The target is a GmrSD restriction endonucleases C-terminal domain-containing protein from Actinomycetes.

Target sequence: MNVDDGHNGCDTRNDILRRDLIDIVLKPGTRGCVVLSGTLHDPYTDKTLGFTRGAATSSSVQIDHVVALSDAWQKGAQQLTPQQRVDFANDPRNLQATDGPTNQKKRDGDAATWLPPNRAYRCTYASRQIAVKTAYHLWVTSAERDALARILGTCSAQP

Starting minibinder: MSLDEAFRIAKARLRKIRKELEEKFPGISFEFFEKMLFKKLWLMPAPTDDQLTEEDIEKALKKVLEIAERYKEDGDDSDFI

Predicted structure:
Amino acid sequence: MNVDDGHNGCDTRNDILRRDLIDIVLKPGTRGCVVLSGTLHDPYTDKTLGFTRGAATSSSVQIDHVVALSDAWQKGAQQLTPQQRVDFANDPRNLQATDGPTNQKKRDGDAATWLPPNRAYRCTYASRQIAVKTAYHLWVTSAERDALARILGTCSAQP
Amino acid sequence: MSLDEAFRIAKARLRKIRKELEEKFPGISFEFFEKMLFKKLWLMPAPTDDQLTEEDIEKALKKVLEIAERYKEDGDDSDFI
């Protein structure tokens, strides 16, 4: 079951779509859960794309795990309880709507191997990586730590 | 078996039918199938990483295919994460 713990009875994907899209249209008869369409201002790429729910179109917007599940598995998540694994997979702090091709290029990369192409978002991305890894007691490699520290050093320069 | 070993086995089985999946489900990339598969194995109720079984692999594969079928038939993208 992919229902998140937002206590609204909606699935996690649609919770994130409602959070991350603007000008959304909700599907009637779904208690305000299901997003039919909207516009994504994708922070990973700084591009704008339209979302339309449908068998040929829904996958154009995917929900990225900011700290990828495979990365987490190698870095402490094997110690999580089954409930903590459910929490990690559905935690809104670790979820971001982005375009499908960008999500595919990221794969399971950590901050040393992949960063959003939108440089203006990198400070926020690094902060999210650290917040999630701290919350779930996950570690980083030395290369990962160095990459995150470099980016965080630029955060005071953000507007 | 560990999640890593279970994923390797399950992925190999999925790859054997890759062409059929791409033909039947053009709205879903094969790479996205692999992401869904990893997530389903991640969510299997195992107290340790050595508890996954052949049955768990088959359940994860079946669930991924069921998600793809619902998406194709009904546009149900609720499990696309």

Every structure and every effect on binding described here is computed rather than measured.

Problem: Binder loop residue D49 only grazes target R85. Assess whether D49->I damages binding.

Solution: It doesn't; predicted binding is stable, and the starting design remains the incumbent. I49 rests against target W73 and Q78, and nearby binder backbone gains hydrogen bonds to target R85. The binder's tail loses contacts at F80 and I81, which may cancel the gain.

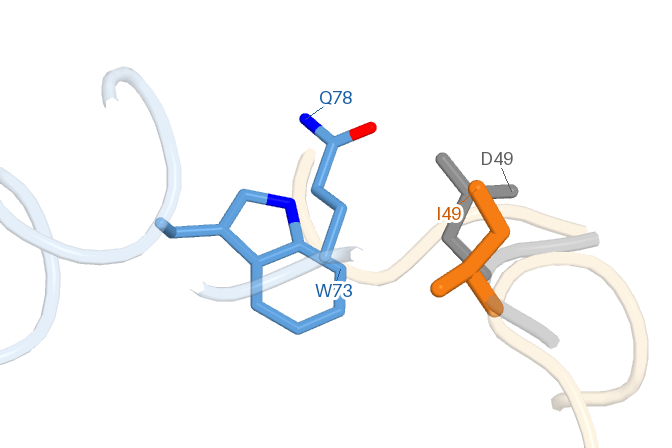
D49->I near target W73 and Q78, with the old side chain gray, the new one orange and target residues blue. Dashes in these pictures mark polar contacts in a single prediction; the text follows the consensus of the predictions, so the two can differ.

Problem: Binder F80, in the tail, lies against target R13 and S59, and its backbone hydrogen-bonds to R13. With F80->V, is binding tightened or loosened?

Solution: Loosened, by the look of the prediction. Valine keeps the backbone bond but loses the packing, and binder I81 leaves target L95. It is probably too small to replace the ring.

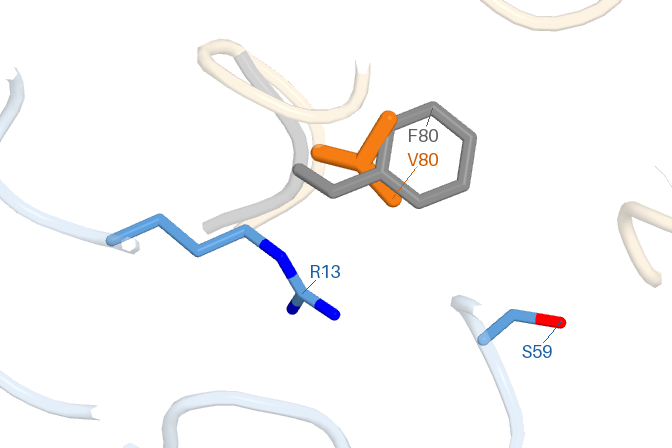
F80->V beside target R13 and S59.

Problem: Binder F32, in helix 2, contacts target Q62, while binder loop residue D76 brushes target R53. Suppose F32->Y and D76->H are introduced. What happens to binding?

Solution: Little change is predicted, so the incumbent stays. Y32 reaches target S59 as well as Q62, and H76 remains peripheral. Binder S78 gains a hydrogen bond while D77 and F80 lose contacts, suggesting an even trade.

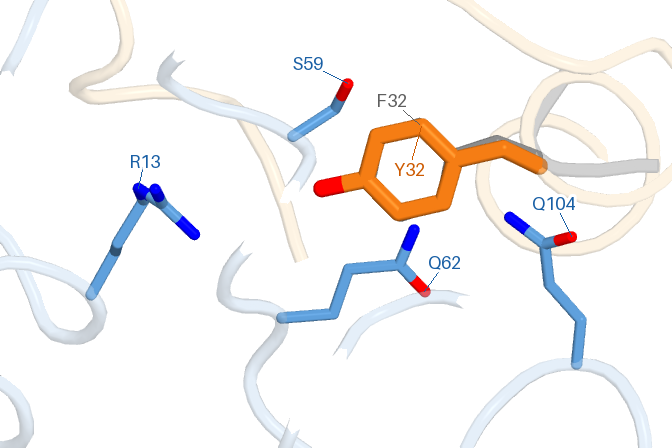
F32->Y with target R13, S59, Q62 and Q104.

Problem: Binder F38, in helix 2, covers target L69 and S70, and binder F80 meets target R13 and S59. Say what F38->I with F80->W does to the interaction.

Solution: The pair loosens the modelled interaction. I38 retains only target L69. W80 keeps the packing, but both it and binder D77 lose their backbone hydrogen bonds to target R13. The larger ring may unsettle the tail, though either substitution could be responsible.

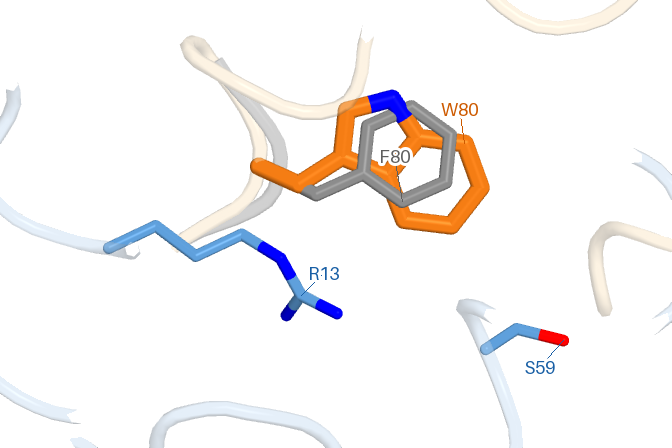
F80->W beside target R13 and S59.

Problem: Binder D4, in helix 1, hydrogen-bonds to target Q74, and binder loop residue S29 to target Q104. Would ordering D4->M with S29->P give me a better binder?

Solution: Yes, a better binder is predicted, and this candidate becomes the incumbent. M4 leans on target W73, and P29 nestles against target S59 and Q104. Nonpolar packing may be worth more here than hydrogen bonds that compete with water, but the substitutions' contributions cannot be separated.

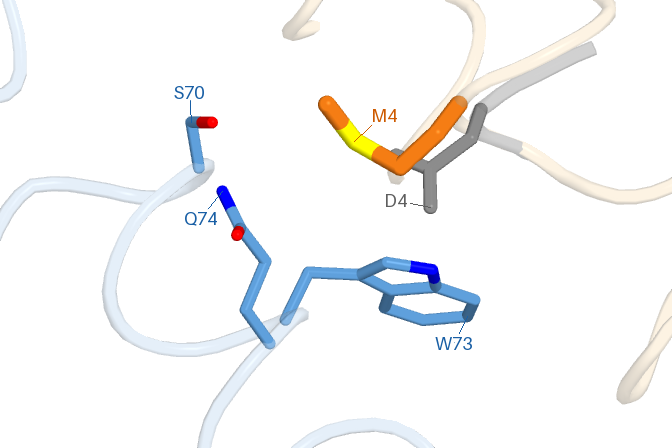
Binder D4->M with target S70, W73 and Q74.

Problem: Binder F32 sits against target Q62. Assess whether F32->M damages binding.

Solution: It doesn't; computed binding improves, and M32 is carried forward. Methionine contacts target S59. Binder K35 gains a hydrogen bond to the backbone of target R107, and the tail's contacts rearrange. A flexible side chain may fit this spot more easily than the ring of phenylalanine or tyrosine.

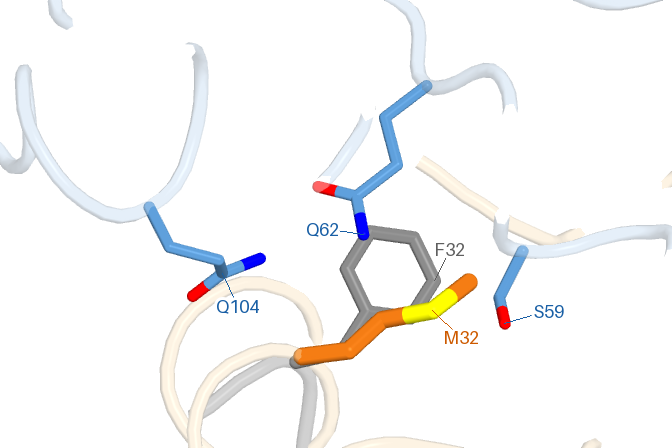
F32->M among target S59, Q62 and Q104.

Problem: In this incumbent, binder D49 lightly touches target Q78. With D49->I, is binding now tightened or loosened?

Solution: Seemingly neither, according to the prediction, so D49 stays. Isoleucine again finds target W73, while binder W42 loses touch with target A72. An extra hydrophobic contact from this loop position appears to bring no net benefit.

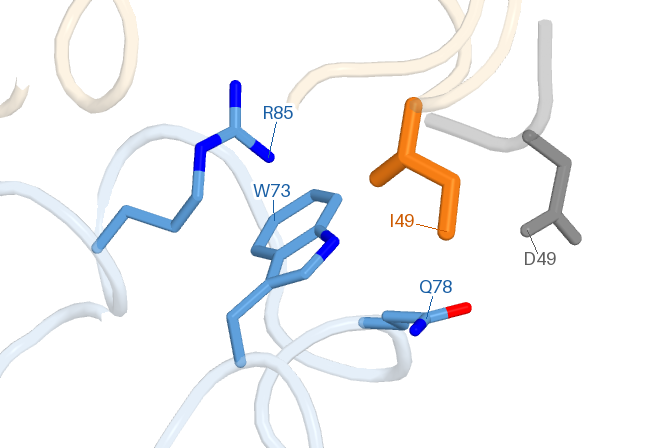
D49->I with target W73, Q78 and R85.

Problem: Binder E31, in helix 2, rests on target Q104. In the binder's loops, D50 has no lasting contact and D79 skims target N2. Suppose E31->S, D50->N and D79->F are introduced. What happens to binding?

Solution: It is expected to improve, and all three enter the incumbent. N50 hydrogen-bonds to the backbone of target Q78, while S31 hardly reaches the target and F79 finds no steady partner. The binder repositions: its P45 meets target W73, and its F80 backbone bonds to target R13 and the I63 backbone, at the cost of contacts from binder G27, M32 and K35. The new seating or the reduced negative charge may help, but no single substitution can take the credit.

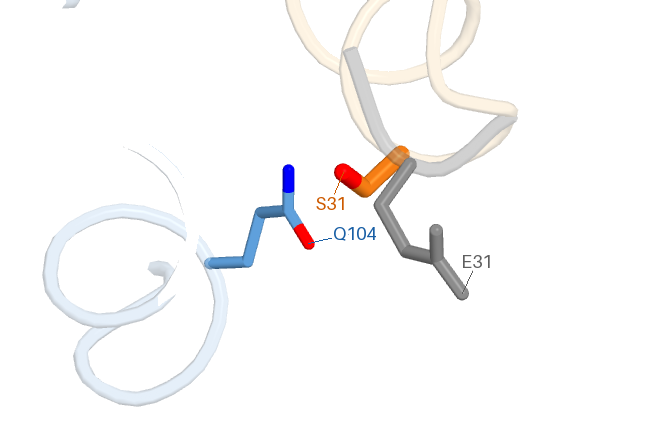
E31->S next to target Q104.

Problem: Binder K35, in helix 2, now just brushes target N103 and R107. Binder F80 fits against target R13, S58, S59 and Q62, with backbone bonds to R13 and I63. Say what K35->V with F80->L does to the interaction.

Solution: The predicted interaction loosens. V35 makes no stable contact, and L80 gives up target Q62 and the bond to I63. Taken with the valine and tryptophan results, this suggests that phenylalanine's shape suits position 80, although K35->V may contribute.

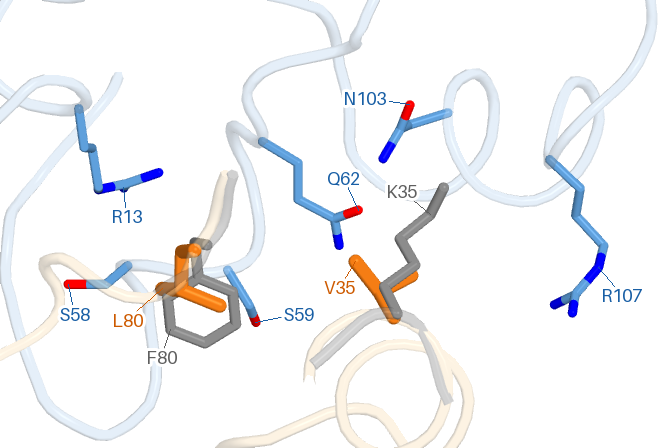
F80->L and K35->V with target R13, S58, S59, Q62, N103 and R107.

Problem: Binder S31 makes only glancing contact with target Q104. Would ordering S31->P give me a better binder?

Solution: No, an equivalent binder is predicted, and serine stays. Proline is just as marginal to the interface, which may explain the tolerance. Binder W42 exchanges its backbone bond to target R85 for packing with target A72, W73 and A77.

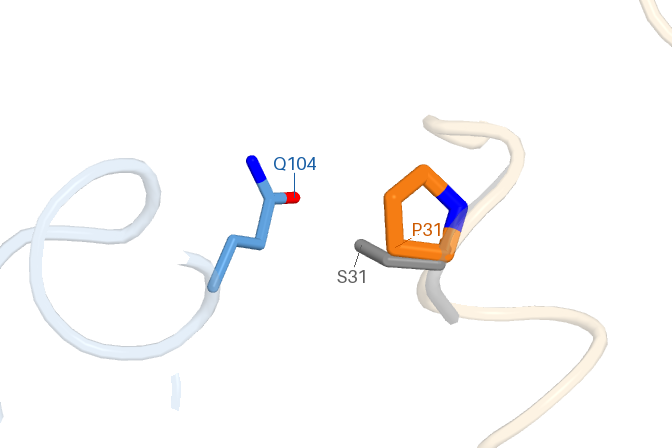
S31->P next to target Q104.

Problem: In binder helix 2, F38 contacts target L69 and S70, and K39 contacts target V3 and L69. Binder Y71, in helix 3, lies on target A55 and hydrogen-bonds to the G54 and A55 backbone. Assess whether combining F38->W, K39->I and Y71->K damages binding.

Solution: It does; predicted binding suffers greatly. W38 keeps the same partners, but I39 loses target V3, and K71 retains only the bond to target A55. Tail contacts also slip. Losing tyrosine's ring and hydroxyl is a plausible cause, though it is not tested alone.

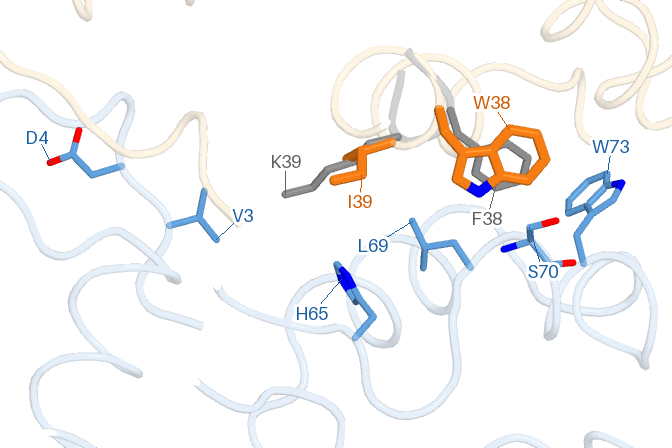
F38->W and K39->I near target V3, L69, S70 and W73.

Problem: Binder W42, in helix 2, nestles among target L69, R85 and F88, its backbone bonded to R85. In the binder's loops, G27 grazes target A55 and S59, and D76 grazes target R53. With G27->I, W42->E and D76->S, is binding tightened or loosened?

Solution: Greatly loosened, in the prediction. The binder cannot be placed reliably, so its new contacts are unknown. Putting a carboxylate into a largely hydrophobic site is a likely culprit, but the other substitutions may share the blame.

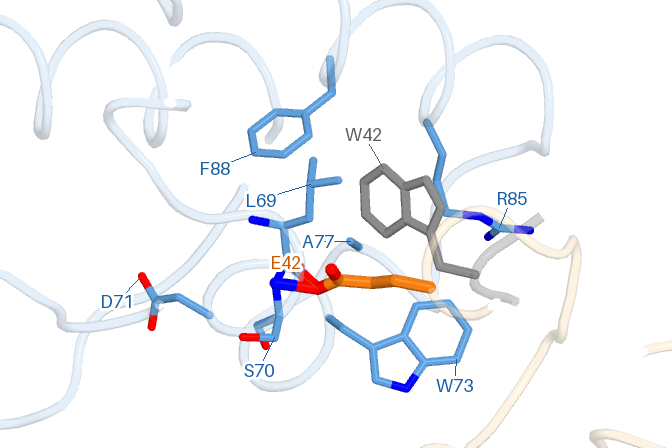
W42->E with target L69, W73, A77, R85 and F88.

Problem: In the binder's tail, S78 touches target D11, and I81 tucks against target T12, I63 and L95. Suppose S78->E and I81->Q are introduced. What happens to binding?

Solution: It is predicted to weaken. E78 loses target D11, perhaps through repulsion between like charges. Q81 hydrogen-bonds to target N90 and the A89 backbone but leaves L95, and those polar bonds may not repay the lost hydrophobic contact.

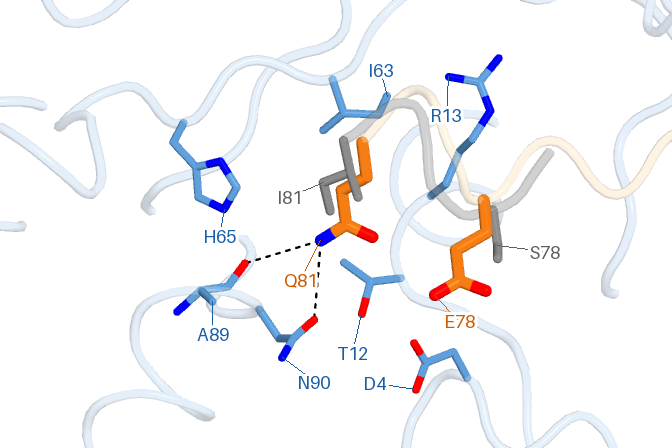
I81->Q and S78->E near target T12, R13, I63, A89 and N90.

Problem: Binder D77, also in the tail, forms salt bridges with target R13 and R53, a hydrogen bond to S58 and a backbone bond to R13. Say what D77->E does to the interaction.

Solution: It loosens the computed interaction. Glutamate keeps the salt bridges and the bond to target S58, but the backbone bond goes, and binder F80 loses its hold on target S59 and I63. The charge is unchanged, so the extra length probably displaces the tail.

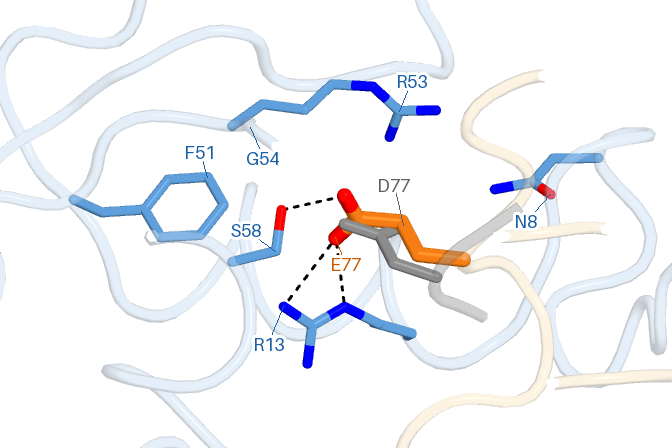
D77->E among target R13, R53, G54 and S58.

Problem: Binder W42 occupies the site formed by target L69, R85 and F88. Would ordering W42->K alone give me a better binder?

Solution: No, a far worse binder is predicted. Lysine scarcely reaches target L69 and R85, the binder moves, and its P29, M32 and L43 lose contacts. The large aromatic ring appears to be an anchor that a charged side chain cannot replace, in keeping with the glutamate candidate.

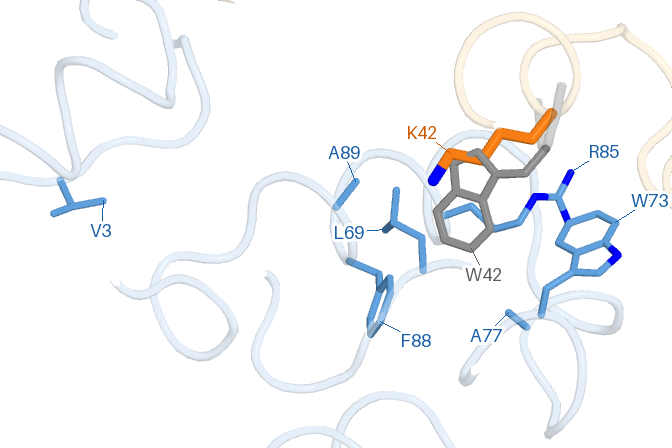
W42->K with target L69, W73, R85 and F88.

Problem: Binder L3, in helix 1, leans on target W73, and binder S78 on target D11. Assess whether L3->Y with S78->A damages binding.

Solution: It does; modelled binding suffers severely. Y3 keeps target W73 and hydrogen-bonds to target R85, but binder W42 loses its own bond to R85 and binder P45 leaves W73. A78 loses target D11 and only skims R13. Tyrosine may crowd its neighbours, or serine may help shape the tail; the contacts do not fully explain so large a drop.

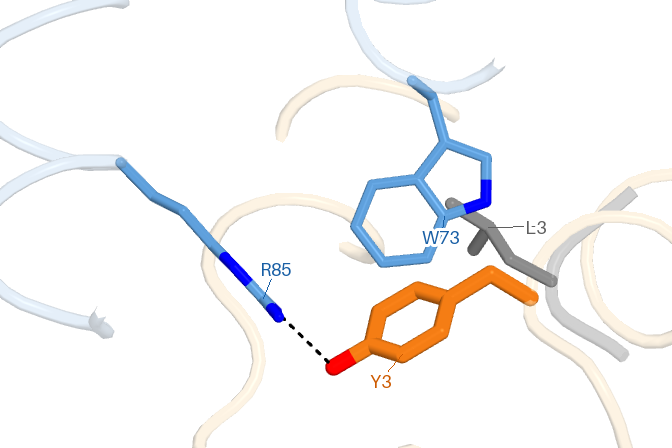
L3->Y beside target W73 and R85.

Problem: Binder M4 rests on target W73, and binder L43, in helix 2, on target V86. With M4->K and L43->R, is binding tightened or loosened?

Solution: Loosened, going by the prediction, so the incumbent stands. K4 has no steady contact, while R43 still meets target V86. The lost packing on target W73 or the added positive charge near target R85 may outweigh new contacts from binder W42, P45 and P47.

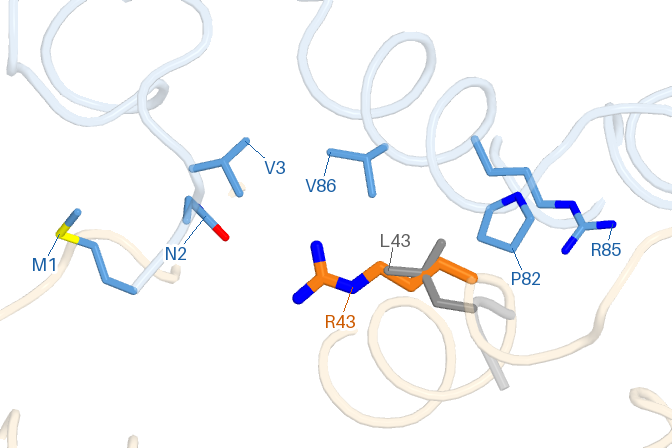
L43->R near target V3, P82, R85 and V86.

The best design carries D4->M, S29->P, E31->S, F32->M, D50->N and D79->F. It is predicted to bind far better than the start, and its interface is modelled with confidence.

Final sequence: MSLMEAFRIAKARLRKIRKELEEKFPGIPFSMFEKMLFKKLWLMPAPTDNQLTEEDIEKALKKVLEIAERYKEDGDDSFFI

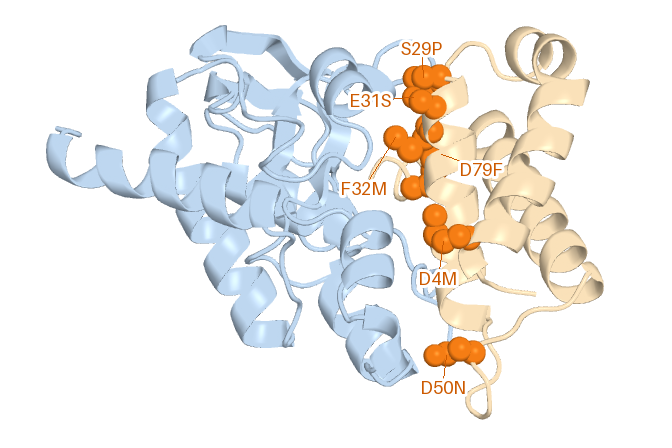
The final complex, with the target pale blue, the binder pale orange and side chains that differ from the start as orange spheres.

The predictions favor a binder with a hydrophobic anchor and a closely fitted tail. The anchor is tryptophan at binder position 42, against target L69, R85 and F88, supported by binder F38, K39 and L43. Nonpolar side chains at binder positions 3, 4 and 45 cover target W73. The tail does best with a short acid at 77 for target R13 and R53, serine at 78 beside target D11, phenylalanine at 80, and a hydrophobic residue at 81 for target I63 and L95. Flexible methionine is favored at binder position 32. Binder P29, N50 and Y71 add packing or hydrogen bonds, though their support, like that for positions 3, 4, 38, 39, 43, 78 and 81, comes only from combined substitutions.

The predictions argue against a charge at binder position 42, a longer acid at 77 and a smaller side chain at 80. More tentatively, they discourage a bulkier ring at 80 and polar or charged replacements for the other hydrophobic contacts. A new contact is best judged alongside whatever it displaces elsewhere.